# A helical minibinder against a cyclic nucleotide-binding domain

The surface covered by this binder combined helices and strands, with exposed aliphatic and aromatic side chains bordered by charged ones. It belonged to a cyclic nucleotide-binding domain-containing protein from Bacteroidota. The binder's 68 residues formed two helices joined by a loop.

Target sequence: MFDVLFSHIEHKVALSDAEKSAIAAFFTFKKIRKKQFILEEGDICMHLSFVNKGLIKSYRLHEKGNEHISLFGWEGWWISDFNSYINQQPATLYIDAVEDTELFLLSRAQ

Starting binder: MNKEELFQKLFEKELKKEYKKNEEKLKKFLAKVESEEEITYEDARKFSEISEVIDNALIKAIEELLSQ

Predicted starting complex, target first:
């Protein structure tokens, strides 16, 4: 389940199975369906999302609901409104799933 | 402090360090994302810079946690 995530980490750090299990507990696994939102404009971004499987887009809505896509997030990518997460300001982006997607969420410390 | 709380503190610390280290690149990129300009293919290639910032912070936090 965590193979993609740990392949990123293990390029730099060797991990035992026990260490992987402990680290995996820091993440929340989430399945979202096509068109479900991870983040809506105006919300404060509280999570960083790692794409385990599927495809995510981030975008702005313009007049008449046109989407201007800023980023696609594929397997192995982190996607979020990074400014919103870091500075705890209202998000300026929408982020939703282009197809059914599996995410690992890392929550912001309070 | 339990391991989750320690990890969260370490990760947030490392993330701020990585952000500061890459601040000018990230500000340029985030400004382009926020400006409603079209994203070119070259810009798309630069999207990995944010993922690298997060990956690096994650790896460093894990290394520190394991050294405790």
């Amino acid at each position: 389940m965590f193979d993609v995530l740990f392949s990123h980490i293990e390029h730099k750090v060797a991990l035992s199975d026990a260490e992987k299990s402990a680290i995996a507990a820091f993440f929340t696994f989430k399945k979202i369906r096509k068109k479900q939102f991870i983040l809506e404009e105006g919300d404060i971004c509280m999570h960083l999302s790692f794409v385990n499987k599927g495809l995510i887009k981030s975008y702005r809505l313009h007049e008449k609901g046109n989407e201007h896509i800023s980023l696609f997030g594929w397997e192995g990518w982190w996607i979020s409104d990074f400014n919103s997460y870091i500075n705890q300001q209202p998000a300026t982006l929408y982020i939703d799933a282009v197809e059914d997607t599996e995410l690992f969420l890392l929550s912001r410390a309070q | 402090m339990n391991k989750e709380e320690l990890f969260q503190k370490l990760f947030e610390k490392e993330l701020k360090k990585e952000y500061k280290k890459n601040e000018e690149k990230l500000k340029k990129f985030l400004a382009k994302v926020e400006s409603e300009e079209e994203i070119t293919y070259e810009d798309a290639r630069k999207f990995s810079e944010i993922s690298e910032v997060i990956d690096n912070a994650l790896i460093k936090a894990i290394e520190e946690l394991l050294s405790q």

All structures here were modeled, so every effect on binding is a prediction, not a measurement. Each trial made replacements in the binder and was compared with the reference, the best design up to that point.

## The helices and their hydrophobic contacts

In trial 1, F7Y/V33Y/L66W was predicted to impair binding severely. In the reference, binder F7 had rested on target F26 and L106, V33 on target S70 and L93, and L66 on target E19. All three side chains grew, perhaps causing crowding, but the model found no reliable placement for the variant.

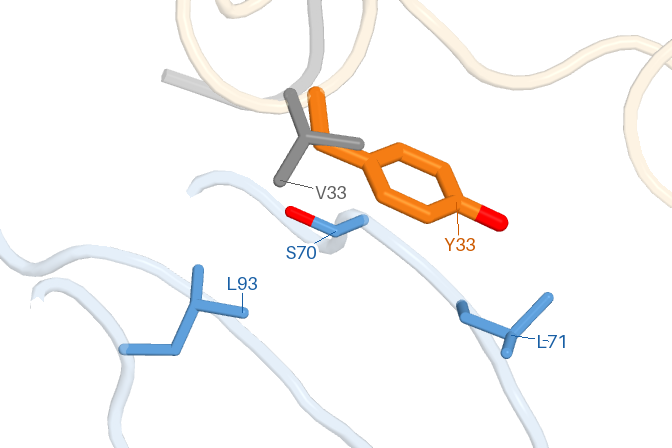
V33Y near target S70, L71 and L93, with the old side chain gray, the new one orange and target residues blue. Each close-up shows one of several predicted models, with close polar atoms joined by dashes; some don't hold up in repeat predictions, and the text doesn't count them.

S51I/I62W, in trial 2, was expected to reduce affinity sharply, and its position on the target was uncertain. In the second helix, binder S51 had hydrogen-bonded to the backbone of target W78, and I62 had fitted against target I9 and I23. Isoleucine lacks serine's hydroxyl, and tryptophan may have been too bulky.

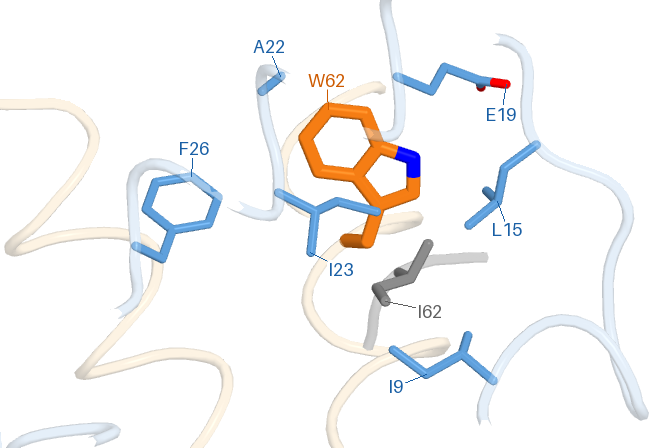
I62W beside target I9, I23 and F26.

Trial 3, I39H/I54F/L58I, left predicted binding essentially unchanged. Binder F54 kept the isoleucine's contacts with target L48, W78 and F82, while I58 retained target I9 and exchanged F27 for W78, suggesting some latitude among hydrophobic shapes. In the loop, H39 left target S70 and only grazed H68 and I69.

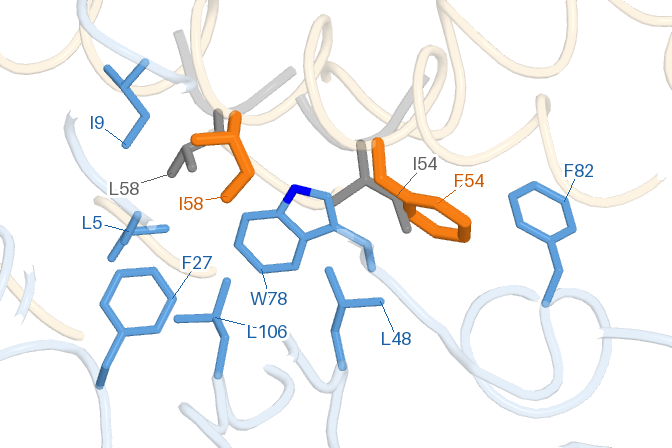
I54F/L58I among target I9, F27, L48, W78 and F82.

With L26P/I62S in trial 4, the design was less likely to bind, by the model, and had no dependable bound structure. Binder L26 had only brushed target F82, but proline could disrupt the first helix. Serine at 62 offered little to cover target I9 and I23.

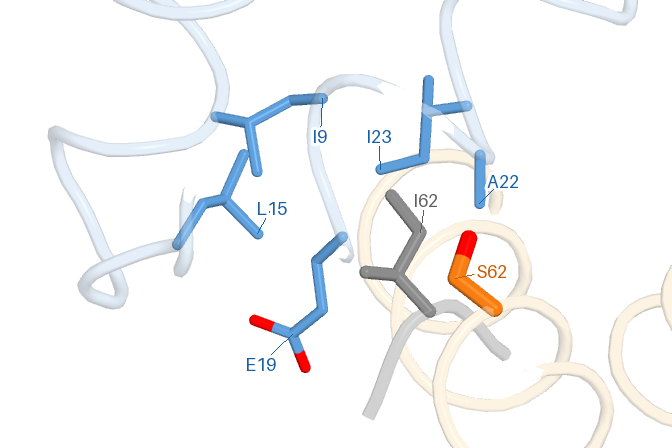
I62S near target I9 and I23.

Predicted binding stayed about level with E12K/Y19F/L65W in trial 5. Binder W65 spread from target F26 onto A22 and I23, but K12 lost the glutamate's hydrogen bond to target Y85, and F19 shifted from target F82 to I86. Gains and losses may have cancelled.

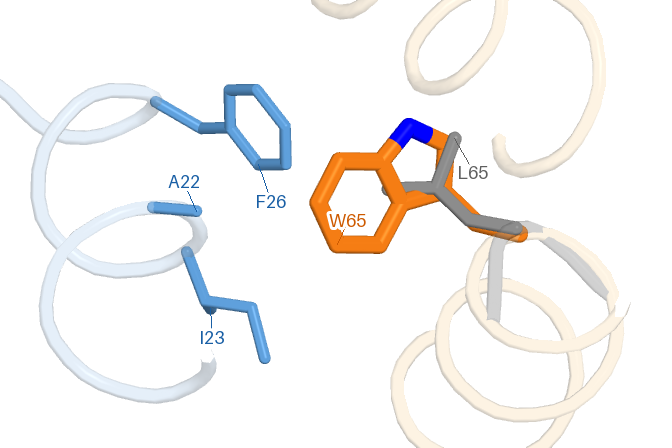
L65W against target A22, I23 and F26.

Trial 6 introduced K3T/I39V/I50V, with little effect on expected affinity. Binder T3 settled against target F26, V39 moved from target S70 to I69, and V50 still reached target F82. The slightly shorter valines apparently sufficed.

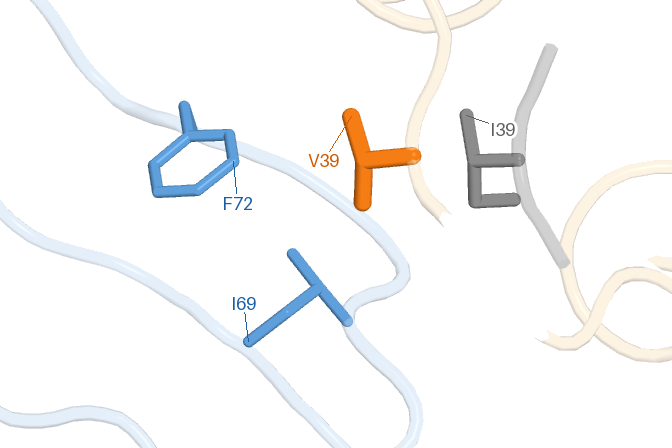
I39V near target I69 and F72, with the old binder laid onto the new pose.

For F7Y/F47L/I62F, trial 7, predicted binding was greatly reduced and no credible complex emerged. Binder F47 had lain on target S70 and L71, and leucine removed its ring. Positions 7 and 62 were both enlarged again beside hydrophobic partners, so the cause could not be singled out.

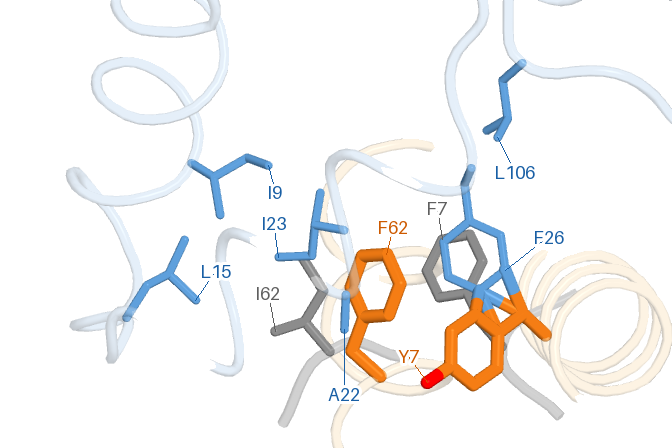
I62F and F7Y with target I9, I23, F26 and L106.

In trial 8, S51I/D55F/E63W was predicted to impair binding, leaving the bound arrangement unresolved. Binder E63 had touched target V13, S51 had hydrogen-bonded to target W78, and D55 to both H8 and W78. Neither isoleucine nor phenylalanine could supply those bonds, a plausible cost.

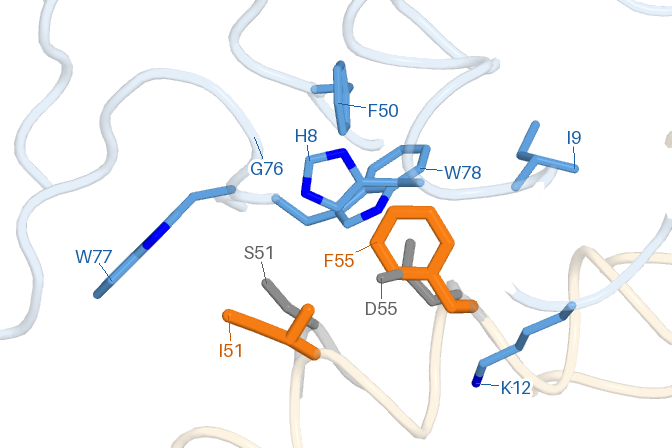
D55F/S51I near target H8, K12, W77 and W78.

K3W/Q8F/F47I made no appreciable difference to predicted binding in trial 9. Binder W3 reached target A22, F8 met target F26 and L106, and I47 kept target L71 while losing S70. A ring at 47 was thus dispensable, at least in this combination.

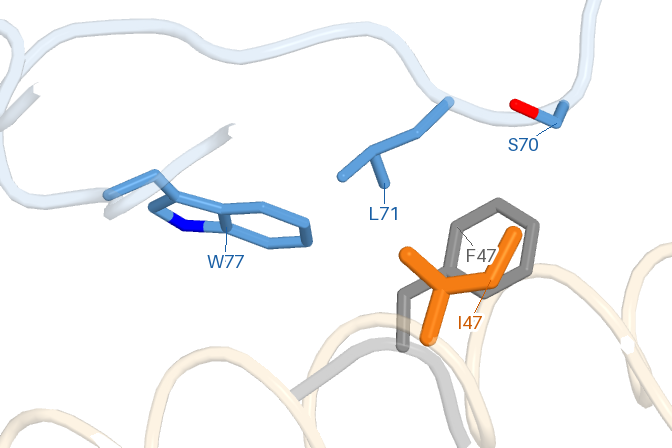
F47I beside target S70, L71 and W77.

Trial 10, E4D/F7Y/S35Q, was expected to reduce affinity and gave no trustworthy placement. Binder E4 had leaned on target F26, which a shorter aspartate might miss, while S35 had scarcely touched target R60. Every variant carrying F7Y had fared poorly, suggesting that its hydroxyl suited target F26 and L106 badly, although it was never tested alone.

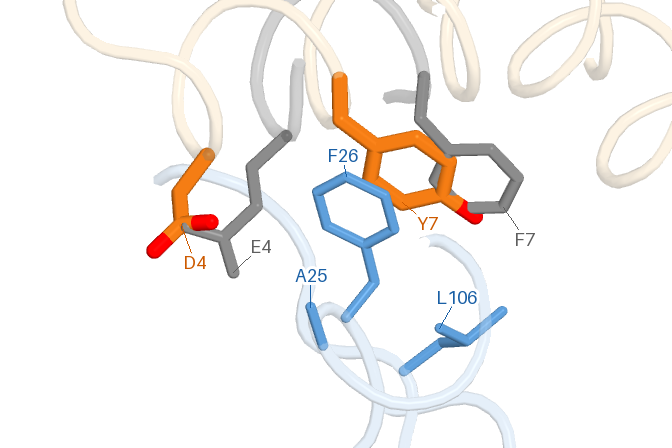
F7Y/E4D near target A25, F26 and L106.

F11V/D55H, in trial 11, was predicted to improve binding. Binder V11 kept target L106 but released L48. H55 replaced the aspartate's hydrogen bonds with one to the backbone of target H8, and also lay against that residue. Histidine can combine ring packing with hydrogen bonding, unlike the phenylalanine tried earlier, though either replacement could have contributed. Both were carried into the new reference.

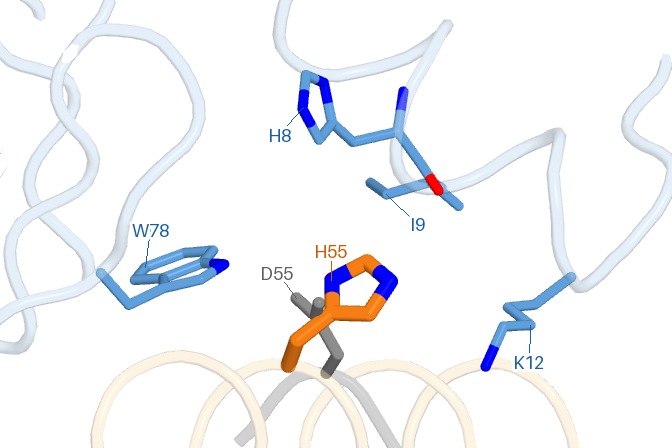
D55H among target H8, I9, K12 and W78.

Predicted binding fell steeply in trial 12 with K3L/E4N/L58K, and the complex could not be modeled with confidence. Binder K3 and E4 had both contacted target F26, and L58 had nestled against target I9 and W78. Burying a charge at 58, where isoleucine had been tolerated, was a likely penalty.

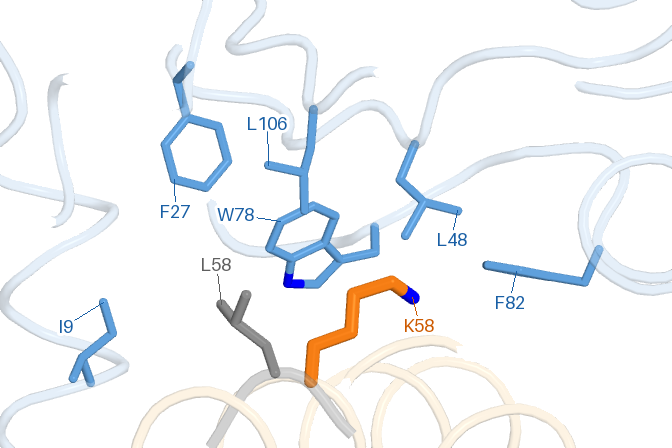
L58K amid target I9, F27, L48 and W78.

## The second helix and the target's strands

Trial 13, A44S/R45E/S48R, was expected to enhance affinity. Binder A44 had made only glancing contacts, whereas S44 hydrogen-bonded to the backbone of target F72 and lay against F72 and W74. E45 reached target W74, where the arginine had lacked a steady partner, and R48 kept the contact with target W77. Together they appeared to secure the beginning of the helix, and this variant became the reference.

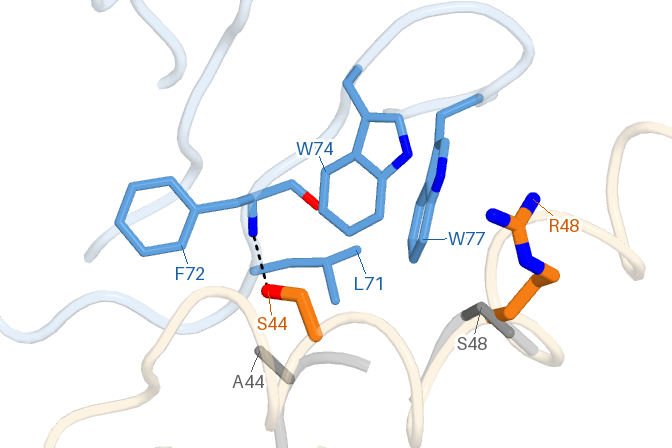
A44S/S48R alongside target L71, F72, W74 and W77.

With E12L/I39V/I54Q in trial 14, predicted binding barely moved. Binder L12 still covered target Y85 and R108 but gave up the glutamate's salt bridge to R108 and hydrogen bond to the A109 backbone. V39 retained target I69 and S70. Q54 lost target L48 but hydrogen-bonded to S80 and the W78 backbone, perhaps offsetting the cost of its polarity.

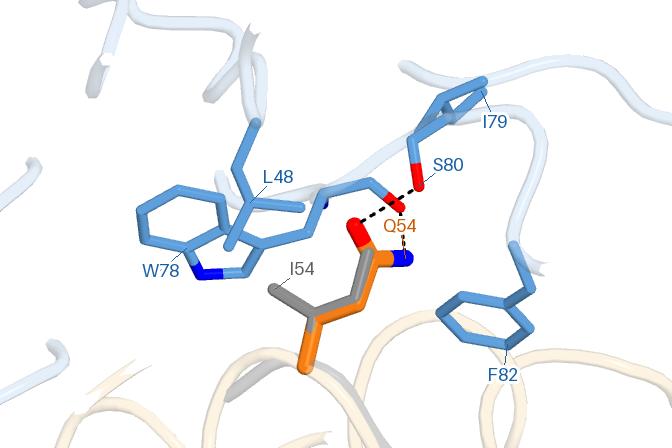
I54Q among target L48, W78, S80 and F82.

I39V/Y41K, trial 15, left the design about as likely to bind, by the model. Binder V39 again preserved its contacts, while K41 kept target F72 and traded L55 for W74. Lysine's long carbon chain may have partly substituted for the tyrosine ring.

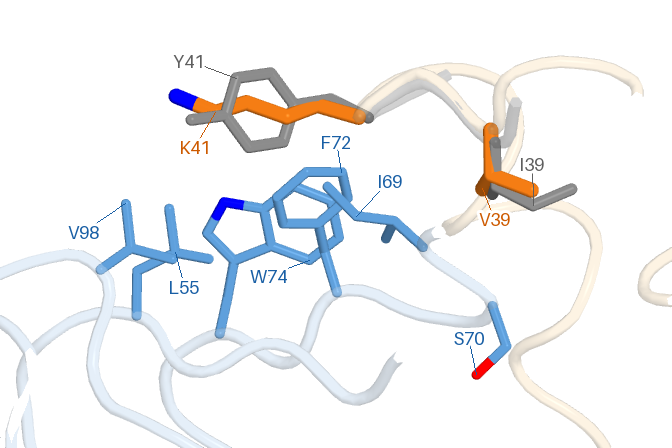
Y41K/I39V near target L55, I69, S70, F72 and W74.

## The helix ends and the connecting loop

In trial 16, E12L/I62P/E63I was predicted to impair binding. Binder L12 behaved as before, and I63 met target V13. P62 retained target I23 but lost I9, and binder L58 lost target I9 and F27. Because E12L had been tolerated earlier, distortion of the second helix by proline was a reasonable suspect.

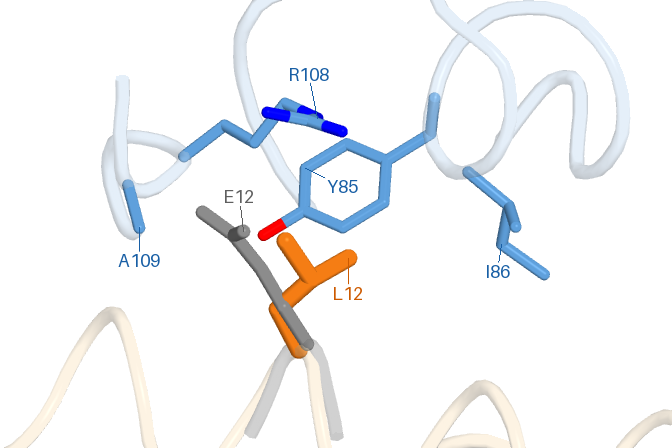
E12L beside target Y85, I86, R108 and A109.

Expected affinity declined with F7L/E34D/I59L in trial 17. Binder D34 preserved the salt bridge to target R60, and L59 still touched target I9 and K12. L7, however, lost target L106, while binder K3 and L65 lost target F26. Thinner coverage of this hydrophobic patch may explain the decline.

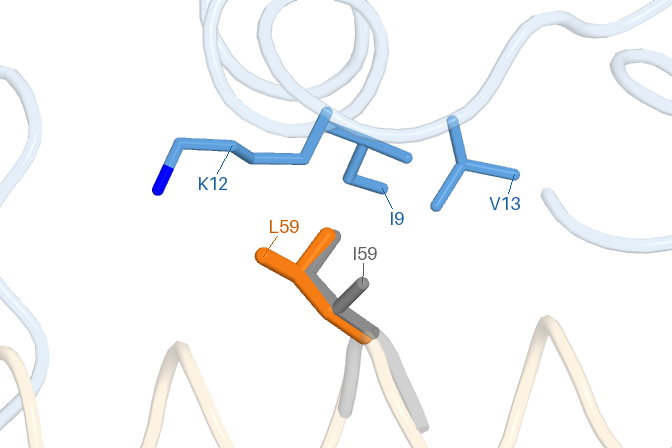
I59L against target I9, K12 and V13.

Trial 18 combined E12L/E38S/E63K, and predicted binding was improved. Binder E38 had barely reached target I69, but S38 hydrogen-bonded to its backbone and rested on H68. Neighboring binder I39 gained a backbone-to-backbone hydrogen bond with target I69. K63 settled on target V13, and L12 again kept target Y85 and R108 without the glutamate's polar bonds. A better seated loop was a plausible explanation, though no replacement was isolated. All three were kept.

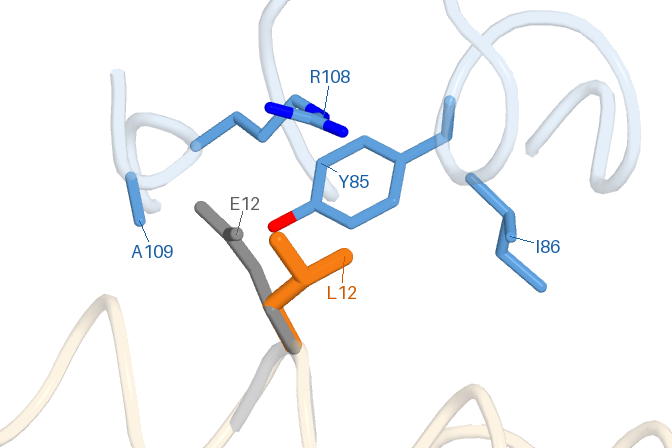
E12L with target Y85, I86, R108 and A109.

## The complete interface

The best design combined F11V/D55H, A44S/R45E/S48R and E12L/E38S/E63K. It was predicted to bind far better than the starting binder, with a confidently modeled interface.

Final binder: MNKEELFQKLVLKELKKEYKKNEEKLKKFLAKVESEESITYEDSEKFREISEVIHNALIKAIKELLSQ

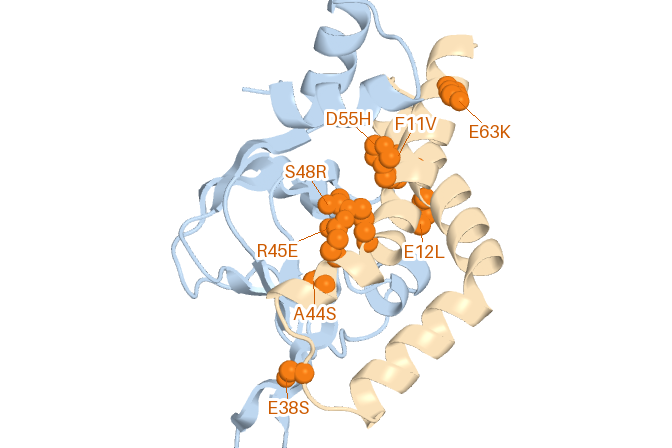
The final complex, with the target pale blue, the binder pale orange and side chains that differ from the start shown as orange spheres.

The predictions favored hydrophobic side chains of fitting size along both binder helices: phenylalanine at 7 against target F26 and L106, leucine or isoleucine at 58 against target I9 and W78, and isoleucine at 62 against target I9 and I23. Binder L15, Y19 and I54 covered the region around target F82, and position 54 also accommodated phenylalanine or a hydrogen-bonding glutamine.

Around this core, they favored polar side chains able to reach the target's backbone: binder S38 to target I69, S44 to F72, S51 to W78 and H55 to H8. Binder positions 12, 39 and 41 were more permissive.

The changes to avoid, inferred from combined replacements, were proline within the helices, lysine at 58, tyrosine or leucine at 7, an aromatic residue or serine at 62, and loss of hydrogen-bonding ability at 51 or 55.